# Reading a nanobody interface, mutation by mutation

The target is alpha-ketoglutarate decarboxylase from Flavobacteriia, possibly a single domain of it: MKKLVLFIFLAFSLTTFSQKTDFWDNVQFGGGFTLGFGNNQTTIGISPSAIYNFDNGFALGAGLGYLYSEINDFSTTAYSTSILSLYQTNFNVQFSGELEYYFAKQQIQGSNSFNSNFPALHLGVAYNQGRFAVGIRYDVLYDDDKSVFASPISPVVRFYF

The starting binder is a 119-residue nanobody: ELQLVESGGGLVQAGGSLTVSCAASGFTIDTNYMGWSRQAPGKERELVAAINDKGETAYADTVKGRFTISRDNAKNTLYLQMNSLKPEDTAMYYCAKITLTSNGLLFYWGQGTQVTVSG

Here is the predicted structure of the unmutated complex.
Amino acid sequence: MKKLVLFIFLAFSLTTFSQKTDFWDNVQFGGGFTLGFGNNQTTIGISPSAIYNFDNGFALGAGLGYLYSEINDFSTTAYSTSILSLYQTNFNVQFSGELEYYFAKQQIQGSNSFNSNFPALHLGVAYNQGRFAVGIRYDVLYDDDKSVFASPISPVVRFYF
Amino acid sequence: ELQLVESGGGLVQAGGSLTVSCAASGFTIDTNYMGWSRQAPGKERELVAAINDKGETAYADTVKGRFTISRDNAKNTLYLQMNSLKPEDTAMYYCAKITLTSNGLLFYWGQGTQVTVSG
């Protein structure tokens, strides 16, 4: 009796999972890569993500990120969470909006580290070919000051499979 | 309009002391990450001291124990007290507003003040 009930429950559960393929058919996994160079500053970032594609060219997703930035003896390591919005046109142009929140640690060599948290908002445009999008994005929270180390515009590469 | 104006540089003998200051306008220094950088002739610019929005301080190894960063929030002014100065401390000293962005560190610099250590 108990074994038969358990077998029926397991069989029913397997059937239920099999009937949800429509959702996962619209989900793509992938991410982006960021590489930045300024005068004496190197920035490396990776951001794995998943997106859900709607039928109208719009996609909405979420991601995690890792950012490392260094200038001389001053370094920053950051983790992030993000919400990603993409709009794919019918002429291989992709627009993007990314809302990110960073949890960062900053250090001067031989010193205590500081923790800081901050948001970022990127708007971007990319050329999309197949699984890849290559373009630029602009950080709208960028302070338009005399900076020799960072730019509000950075290259972006995304891929989804 | 955001401005940083450094002053207080000059000529000093080795082993001496000097304080440089930075008057800020267009923003409040006590809610910002601030710092001092220096650039010697033929050298890369280096950040030597920083103070965050909580008043915590950090220093490069080359100046630790000799330099002290501080601020006066009522005057919106940042200071660098430099003690036990060495000829290798000779550089243009820049006040910096430091912003961490998703694209890395963003620095806004003043025009700088020259510090020359002789002997």

The site spans strands and loops, with nonpolar target residues such as Ile71, Phe74, Ile108, Phe114 and Phe149 among polar ones. Numbering runs sequentially along each chain, without an antibody scheme. All structures and outcomes here are computed, and none has been checked by experiment.

Each step is compared with the parent, the best design so far.

## Step 1: Ala58Gln

Is Ala58Gln harmful or helpful?

Prediction: Helpful, apparently. In the binder's CDR2 loop, alanine rests against target Ile108 and Phe114. Glutamine keeps both, reaches Ser111 and hydrogen-bonds to the target backbone at Gln106 and Asn112. Those bonds, which a methyl group cannot make, probably explain the gain. The mutation is carried forward.

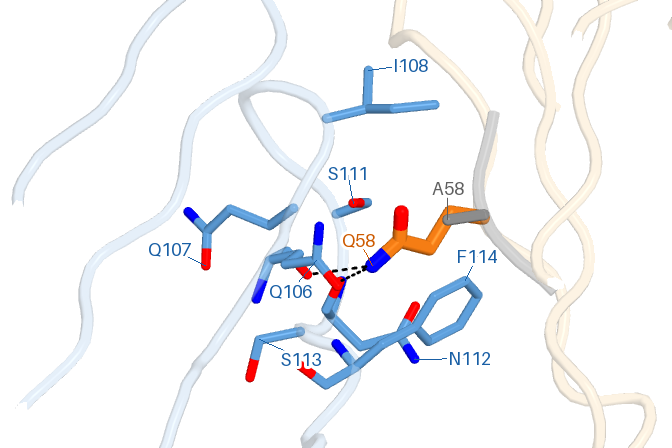
Ala58Gln, with the old side chain gray, the new one orange, and target residues including Gln106, Asn112 and Phe114 blue. Only one of the repeated predictions is pictured each time, with dashes for its possible hydrogen bonds; the discussion ignores those that don't recur across predictions.

## Step 2: Asn52Phe and Leu105Ile

Do Asn52Phe and Leu105Ile make the nanobody bind better?

Prediction: No, it binds far worse. In the parent, CDR2 Asn52 touches target Phe114, while CDR3 Leu105 lies against target Ser69, Phe74 and Thr76. The variant cannot be placed reliably on the target, so contacts cannot apportion the blame.

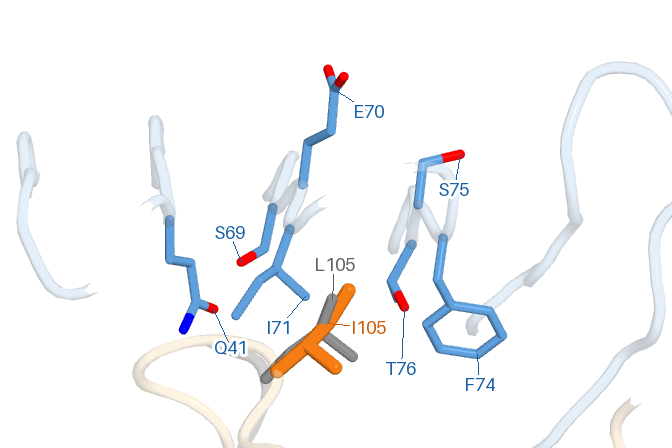
Leu105Ile with target Gln41, Ser69, Phe74 and Thr76.

## Step 3: Lys97Asn and Phe107Val

Is the variant with Lys97Asn and Phe107Val a downgrade?

Prediction: No, a large upgrade, and the new parent. In CDR3, Lys97 only grazes target Ser147, whereas asparagine meets Phe149. Valine at 107 keeps target Ile71 and gives up Phe74. New backbone hydrogen bonds link binder Leu47 to target Asp73 and binder Leu105 to target Ser69. Smaller side chains may let the surfaces settle together, though neither mutation can be credited alone.

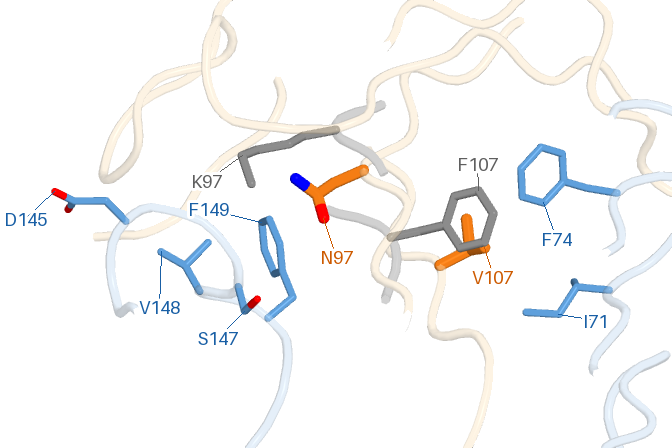
Lys97Asn and Phe107Val with target Ile71, Phe74, Ser147 and Phe149.

## Step 4: Gly104Leu

What effect does Gly104Leu have on binding?

Prediction: Unfavourable; binding suffers greatly. This CDR3 glycine skims target Thr43, Leu67 and Ser69. Leucine reaches target Gln41 and Ala150, but binder Tyr33 loses target Gln106, and binder Asn52 and Glu56 lose target Phe114. The added bulk seems to displace the other loops.

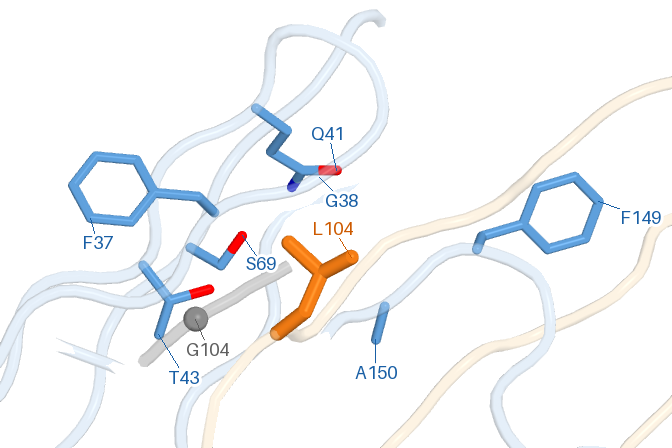
Gly104Leu with target Gln41, Thr43, Ser69 and Ala150.

## Step 5: Glu56Asp

Would ordering Glu56Asp give you a better binder?

Prediction: No, an equivalent one, so the parent stays. Either acid at this CDR2 position touches target Phe114, suggesting that the extra methylene matters little. Binder Gln58 loses contact with target Gln107 at no evident cost.

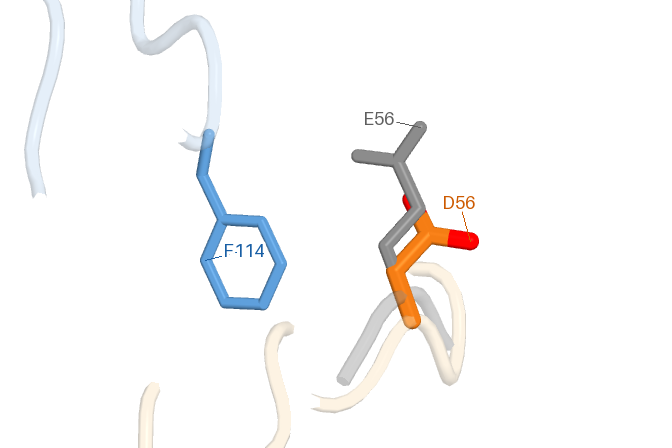
Glu56Asp with target Phe114.

## Step 6: Gly26Asn and Val107Gln

Does pairing Gly26Asn with Val107Gln favour or disfavour binding?

Prediction: It strongly disfavours binding. CDR1 position 26 has no lasting target contact in either form, and CDR3 position 107 touches target Ile71 in both. A polar amide may suit that isoleucine poorly, or CDR1 may need glycine's flexibility; the contacts do not settle it.

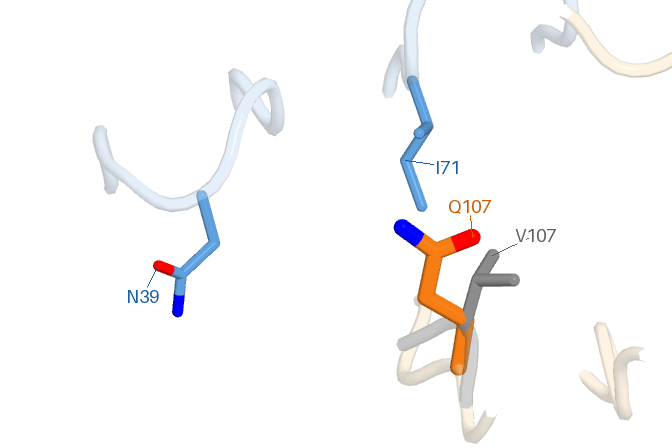
Val107Gln with target Asn39 and Ile71.

## Step 7: Asn97Tyr and Ser102Met

Are Asn97Tyr and Ser102Met together harmful or helpful?

Prediction: Very harmful, apparently. In CDR3, tyrosine at 97 loses asparagine's contact with target Phe149. Ser102 touches target Tyr102 and hydrogen-bonds to His122, whereas methionine, lacking a hydroxyl, lies against target Phe149 and Ser154. Binder Leu2 also leaves target Val148 and Phe149. Either larger side chain could be upsetting the fit.

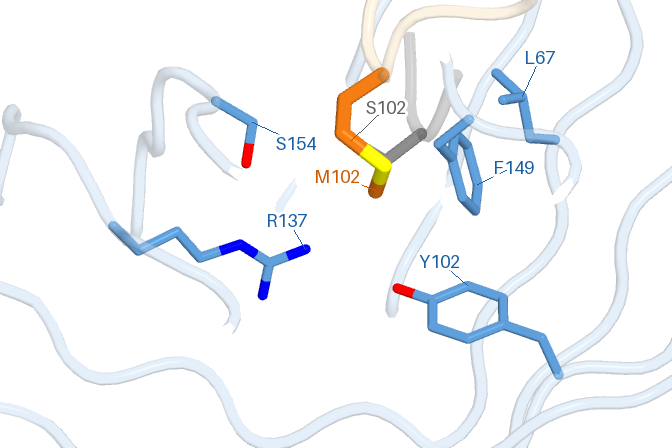
Ser102Met with target Tyr102, Phe149 and Ser154, the old binder overlaid on the new pose.

## Step 8: Phe27Arg

Does Phe27Arg make the nanobody bind better?

Prediction: No, binding drops sharply. CDR1 Phe27 sits against target Val148 and Phe149, while arginine merely brushes Asp143. The likely cost is the loss of nonpolar packing, which a glancing approach to an acid does not repay.

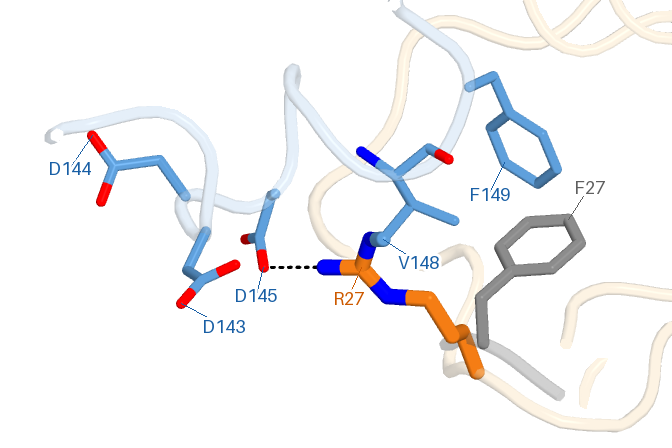
Phe27Arg with target Asp143, Val148 and Phe149.

## Step 9: Gln58Phe

Should Gln58Phe count as a downgrade from the parent?

Prediction: Yes, a large one. In this parent, Gln58 hydrogen-bonds to the target backbone at Gln106, Ile108 and Asn112. Phenylalanine touches target Ile108 and Gln109 but forfeits those bonds and the Phe114 contact. Taken with alanine's result, this suggests that the amide matters more than size.

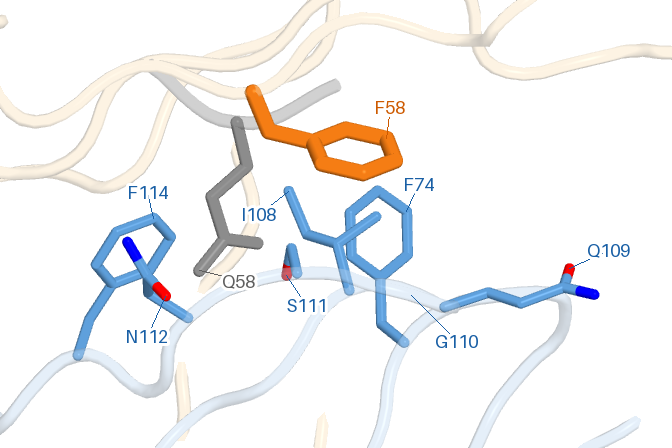
Gln58Phe with target Ile108, Gln109, Asn112 and Phe114.

## Step 10: Leu100Ile

How would you characterise the effect of Leu100Ile?

Prediction: Neutral; binding is essentially unaltered, and leucine stays. CDR3 Leu100 touches target Thr76, Gln106 and Phe118, and isoleucine keeps the latter two. This spot appears to tolerate different branching in a similarly nonpolar side chain.

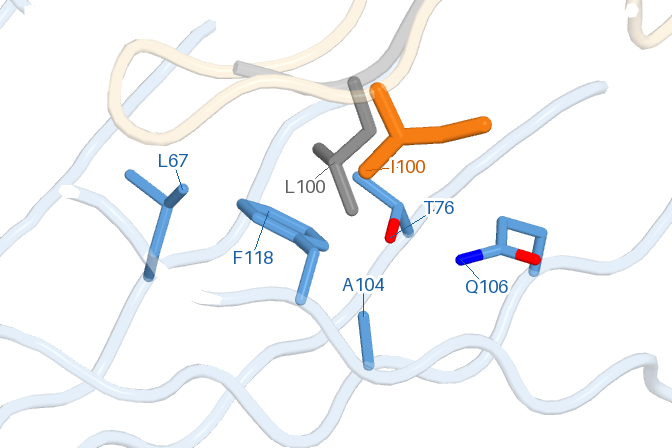
Leu100Ile with target Thr76, Gln106 and Phe118.

## Step 11: Asn52Ile

Would Asn52Ile give you a better binder than the parent?

Prediction: No, a far worse one. Both side chains touch target Phe114, and binder Thr31 even gains a hydrogen bond to the target backbone at Asp145. The contacts do not explain the drop; perhaps asparagine helps CDR2 hold its shape.

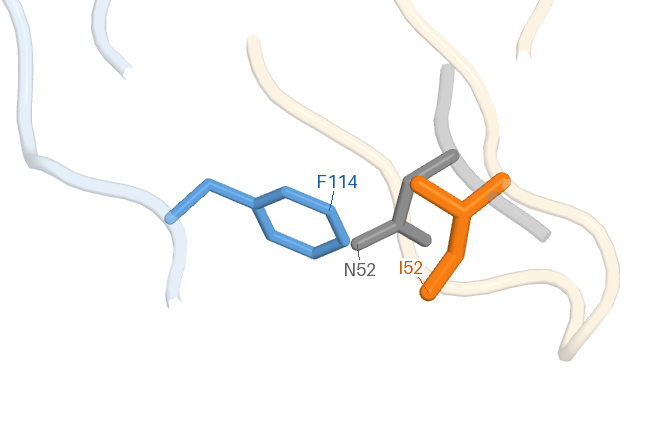
Asn52Ile with target Phe114.

## Step 12: Thr99Gly and Leu106Ser

Do Thr99Gly and Leu106Ser favour or disfavour binding?

Prediction: They do neither, and are not kept. In CDR3, Thr99 rests on target Ser147 and Leu106 on target Ala150. The smaller replacements only skim those residues, so these contacts probably contribute little, although opposing effects could cancel.

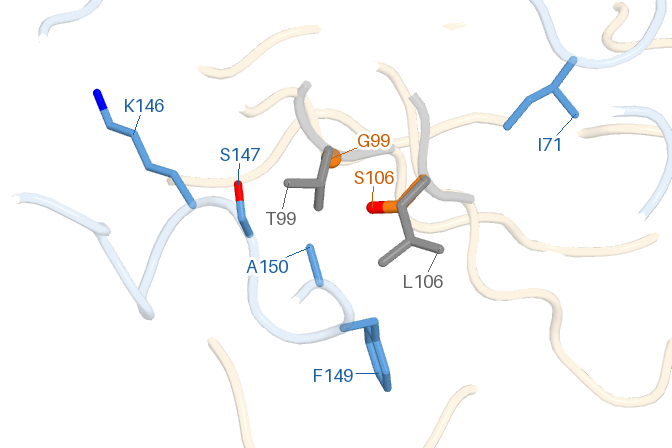
Thr99Gly and Leu106Ser with target Ile71, Lys146, Ser147 and Ala150.

## Step 13: Tyr33Trp and Ser102Tyr

Is combining Tyr33Trp with Ser102Tyr harmful or helpful?

Prediction: Harmful, apparently. In CDR1, tryptophan keeps target Phe74, Gln106 and Phe114 and adds a hydrogen bond to Gln106. The binder's new Tyr102 still bonds to target His122, but trades target Tyr102 for Phe149 and Ser154. Binder Leu2 again loses target Val148 and Phe149, hinting that the extra bulk shifts the binder at a cost the new contacts cannot cover.

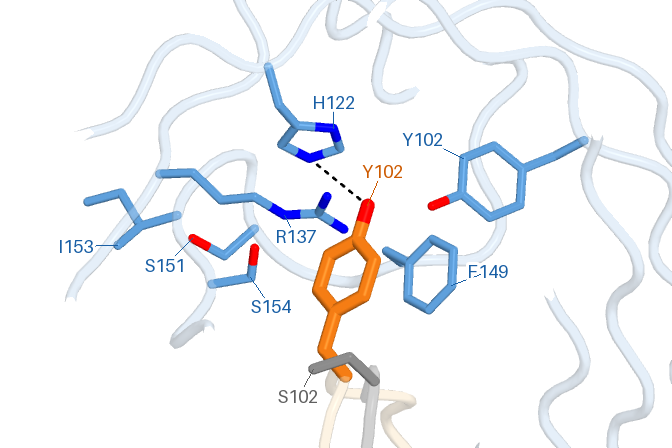
Ser102Tyr with target Tyr102, His122 and Phe149, the old binder overlaid on the new pose.

## Step 14: Asn52Phe

Does Asn52Phe on its own improve binding?

Prediction: No, binding is far worse. The ring keeps asparagine's contact with target Phe114, but binder Glu56 loses that residue and binder Tyr33 loses target Gln106. This mutation alone could account for step 2. With isoleucine also faring badly, position 52 seems to prefer a small polar residue.

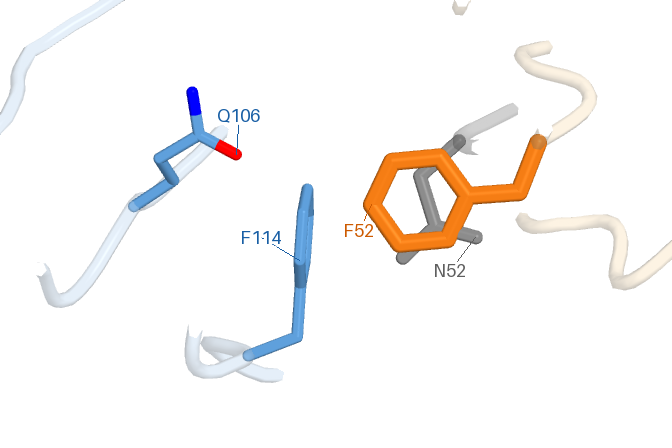
Asn52Phe with target Gln106 and Phe114.

## Step 15: Tyr33Leu and Ile51His

Do Tyr33Leu and Ile51His amount to a downgrade?

Prediction: No, an upgrade, and both are carried forward. Leucine at 33 keeps target Phe74 and Phe114 while releasing Gln106. CDR2 position 51 goes from grazing target Phe114 to no lasting contact. Nearby, binder Ala50 now meets target Phe114, and binder Lys54 hydrogen-bonds to the target backbone at Asn115. Either mutation might help CDR2 sit closer.

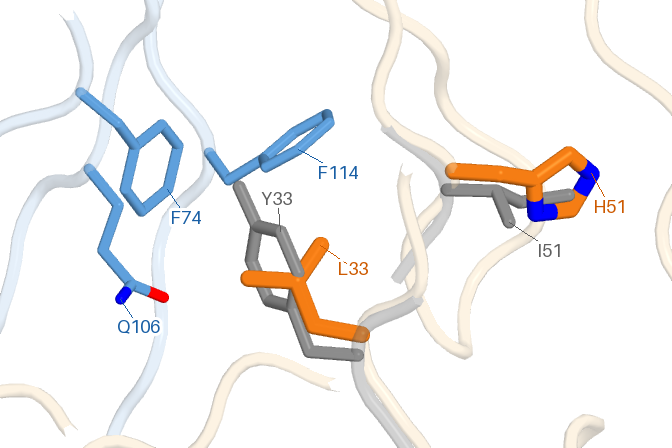
Tyr33Leu and Ile51His with target Phe74, Gln106 and Phe114.

## Step 16: Phe27Leu and Thr31Tyr

What effect do Phe27Leu and Thr31Tyr have on binding?

Prediction: Unfavourable; binding suffers. In CDR1, leucine at 27 loses target Val148 and Phe149 and only brushes Asp145. Thr31 rests against target Lys146, which tyrosine scarcely touches. The loss at 27 echoes Phe27Arg, though the mutation at 31 may share the blame.

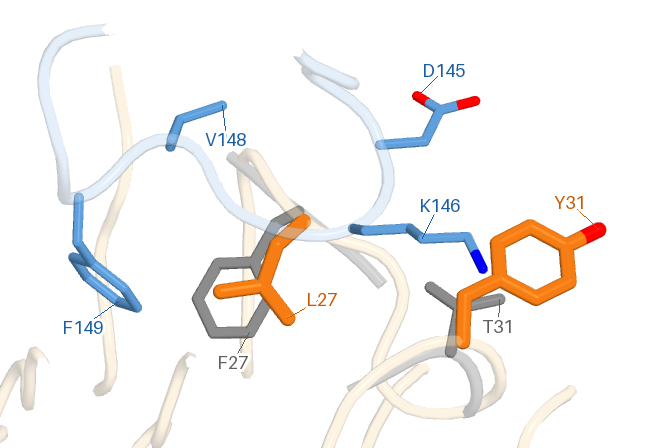
Phe27Leu and Thr31Tyr with target Asp145, Lys146, Val148 and Phe149.

## The resulting design

The best design overall comes from step 15. It carries Tyr33Leu, Ile51His, Ala58Gln, Lys97Asn and Phe107Val, and is predicted to bind far better than the start.

Its sequence is: ELQLVESGGGLVQAGGSLTVSCAASGFTIDTNLMGWSRQAPGKERELVAAHNDKGETQYADTVKGRFTISRDNAKNTLYLQMNSLKPEDTAMYYCANITLTSNGLLVYWGQGTQVTVSG

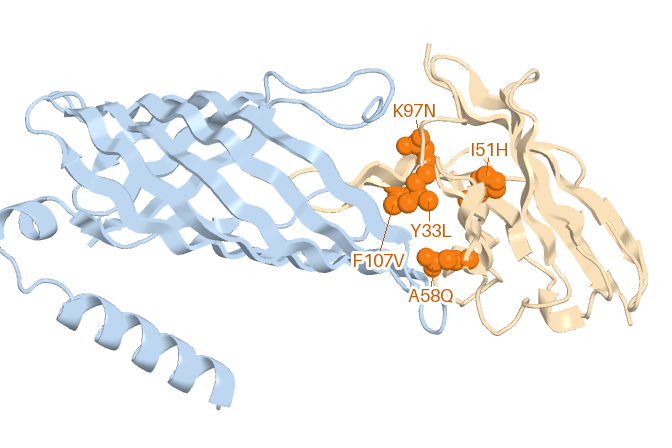
The whole final complex, with the target pale blue, the binder pale orange and side chains that differ from the start as orange spheres.

## What this target wants

The predictions favour nonpolar partners for the target's nonpolar patches. Binder Phe27 and Leu2 cover target Val148 and Phe149, while binder Leu33, Leu47, Ile98 and Leu105 gather around target Phe74. Binder Val107 meets target Ile71.

They also favour well-placed polar groups, most clearly glutamine at binder position 58, which bonds to the target backbone. Elsewhere on the binder, compact residues fare best: asparagine at 52, glycine at 104 and, judging only from paired mutations, leucine at 33, asparagine at 97, serine at 102 and valine at 107. Positions 56 and 100 tolerate conservative swaps, and 99 and 106 can be trimmed together.

The predictions argue against replacing binder Phe27, putting large hydrophobic residues at 52, 58 or 104, and, less certainly, enlarging 102 or making 107 polar.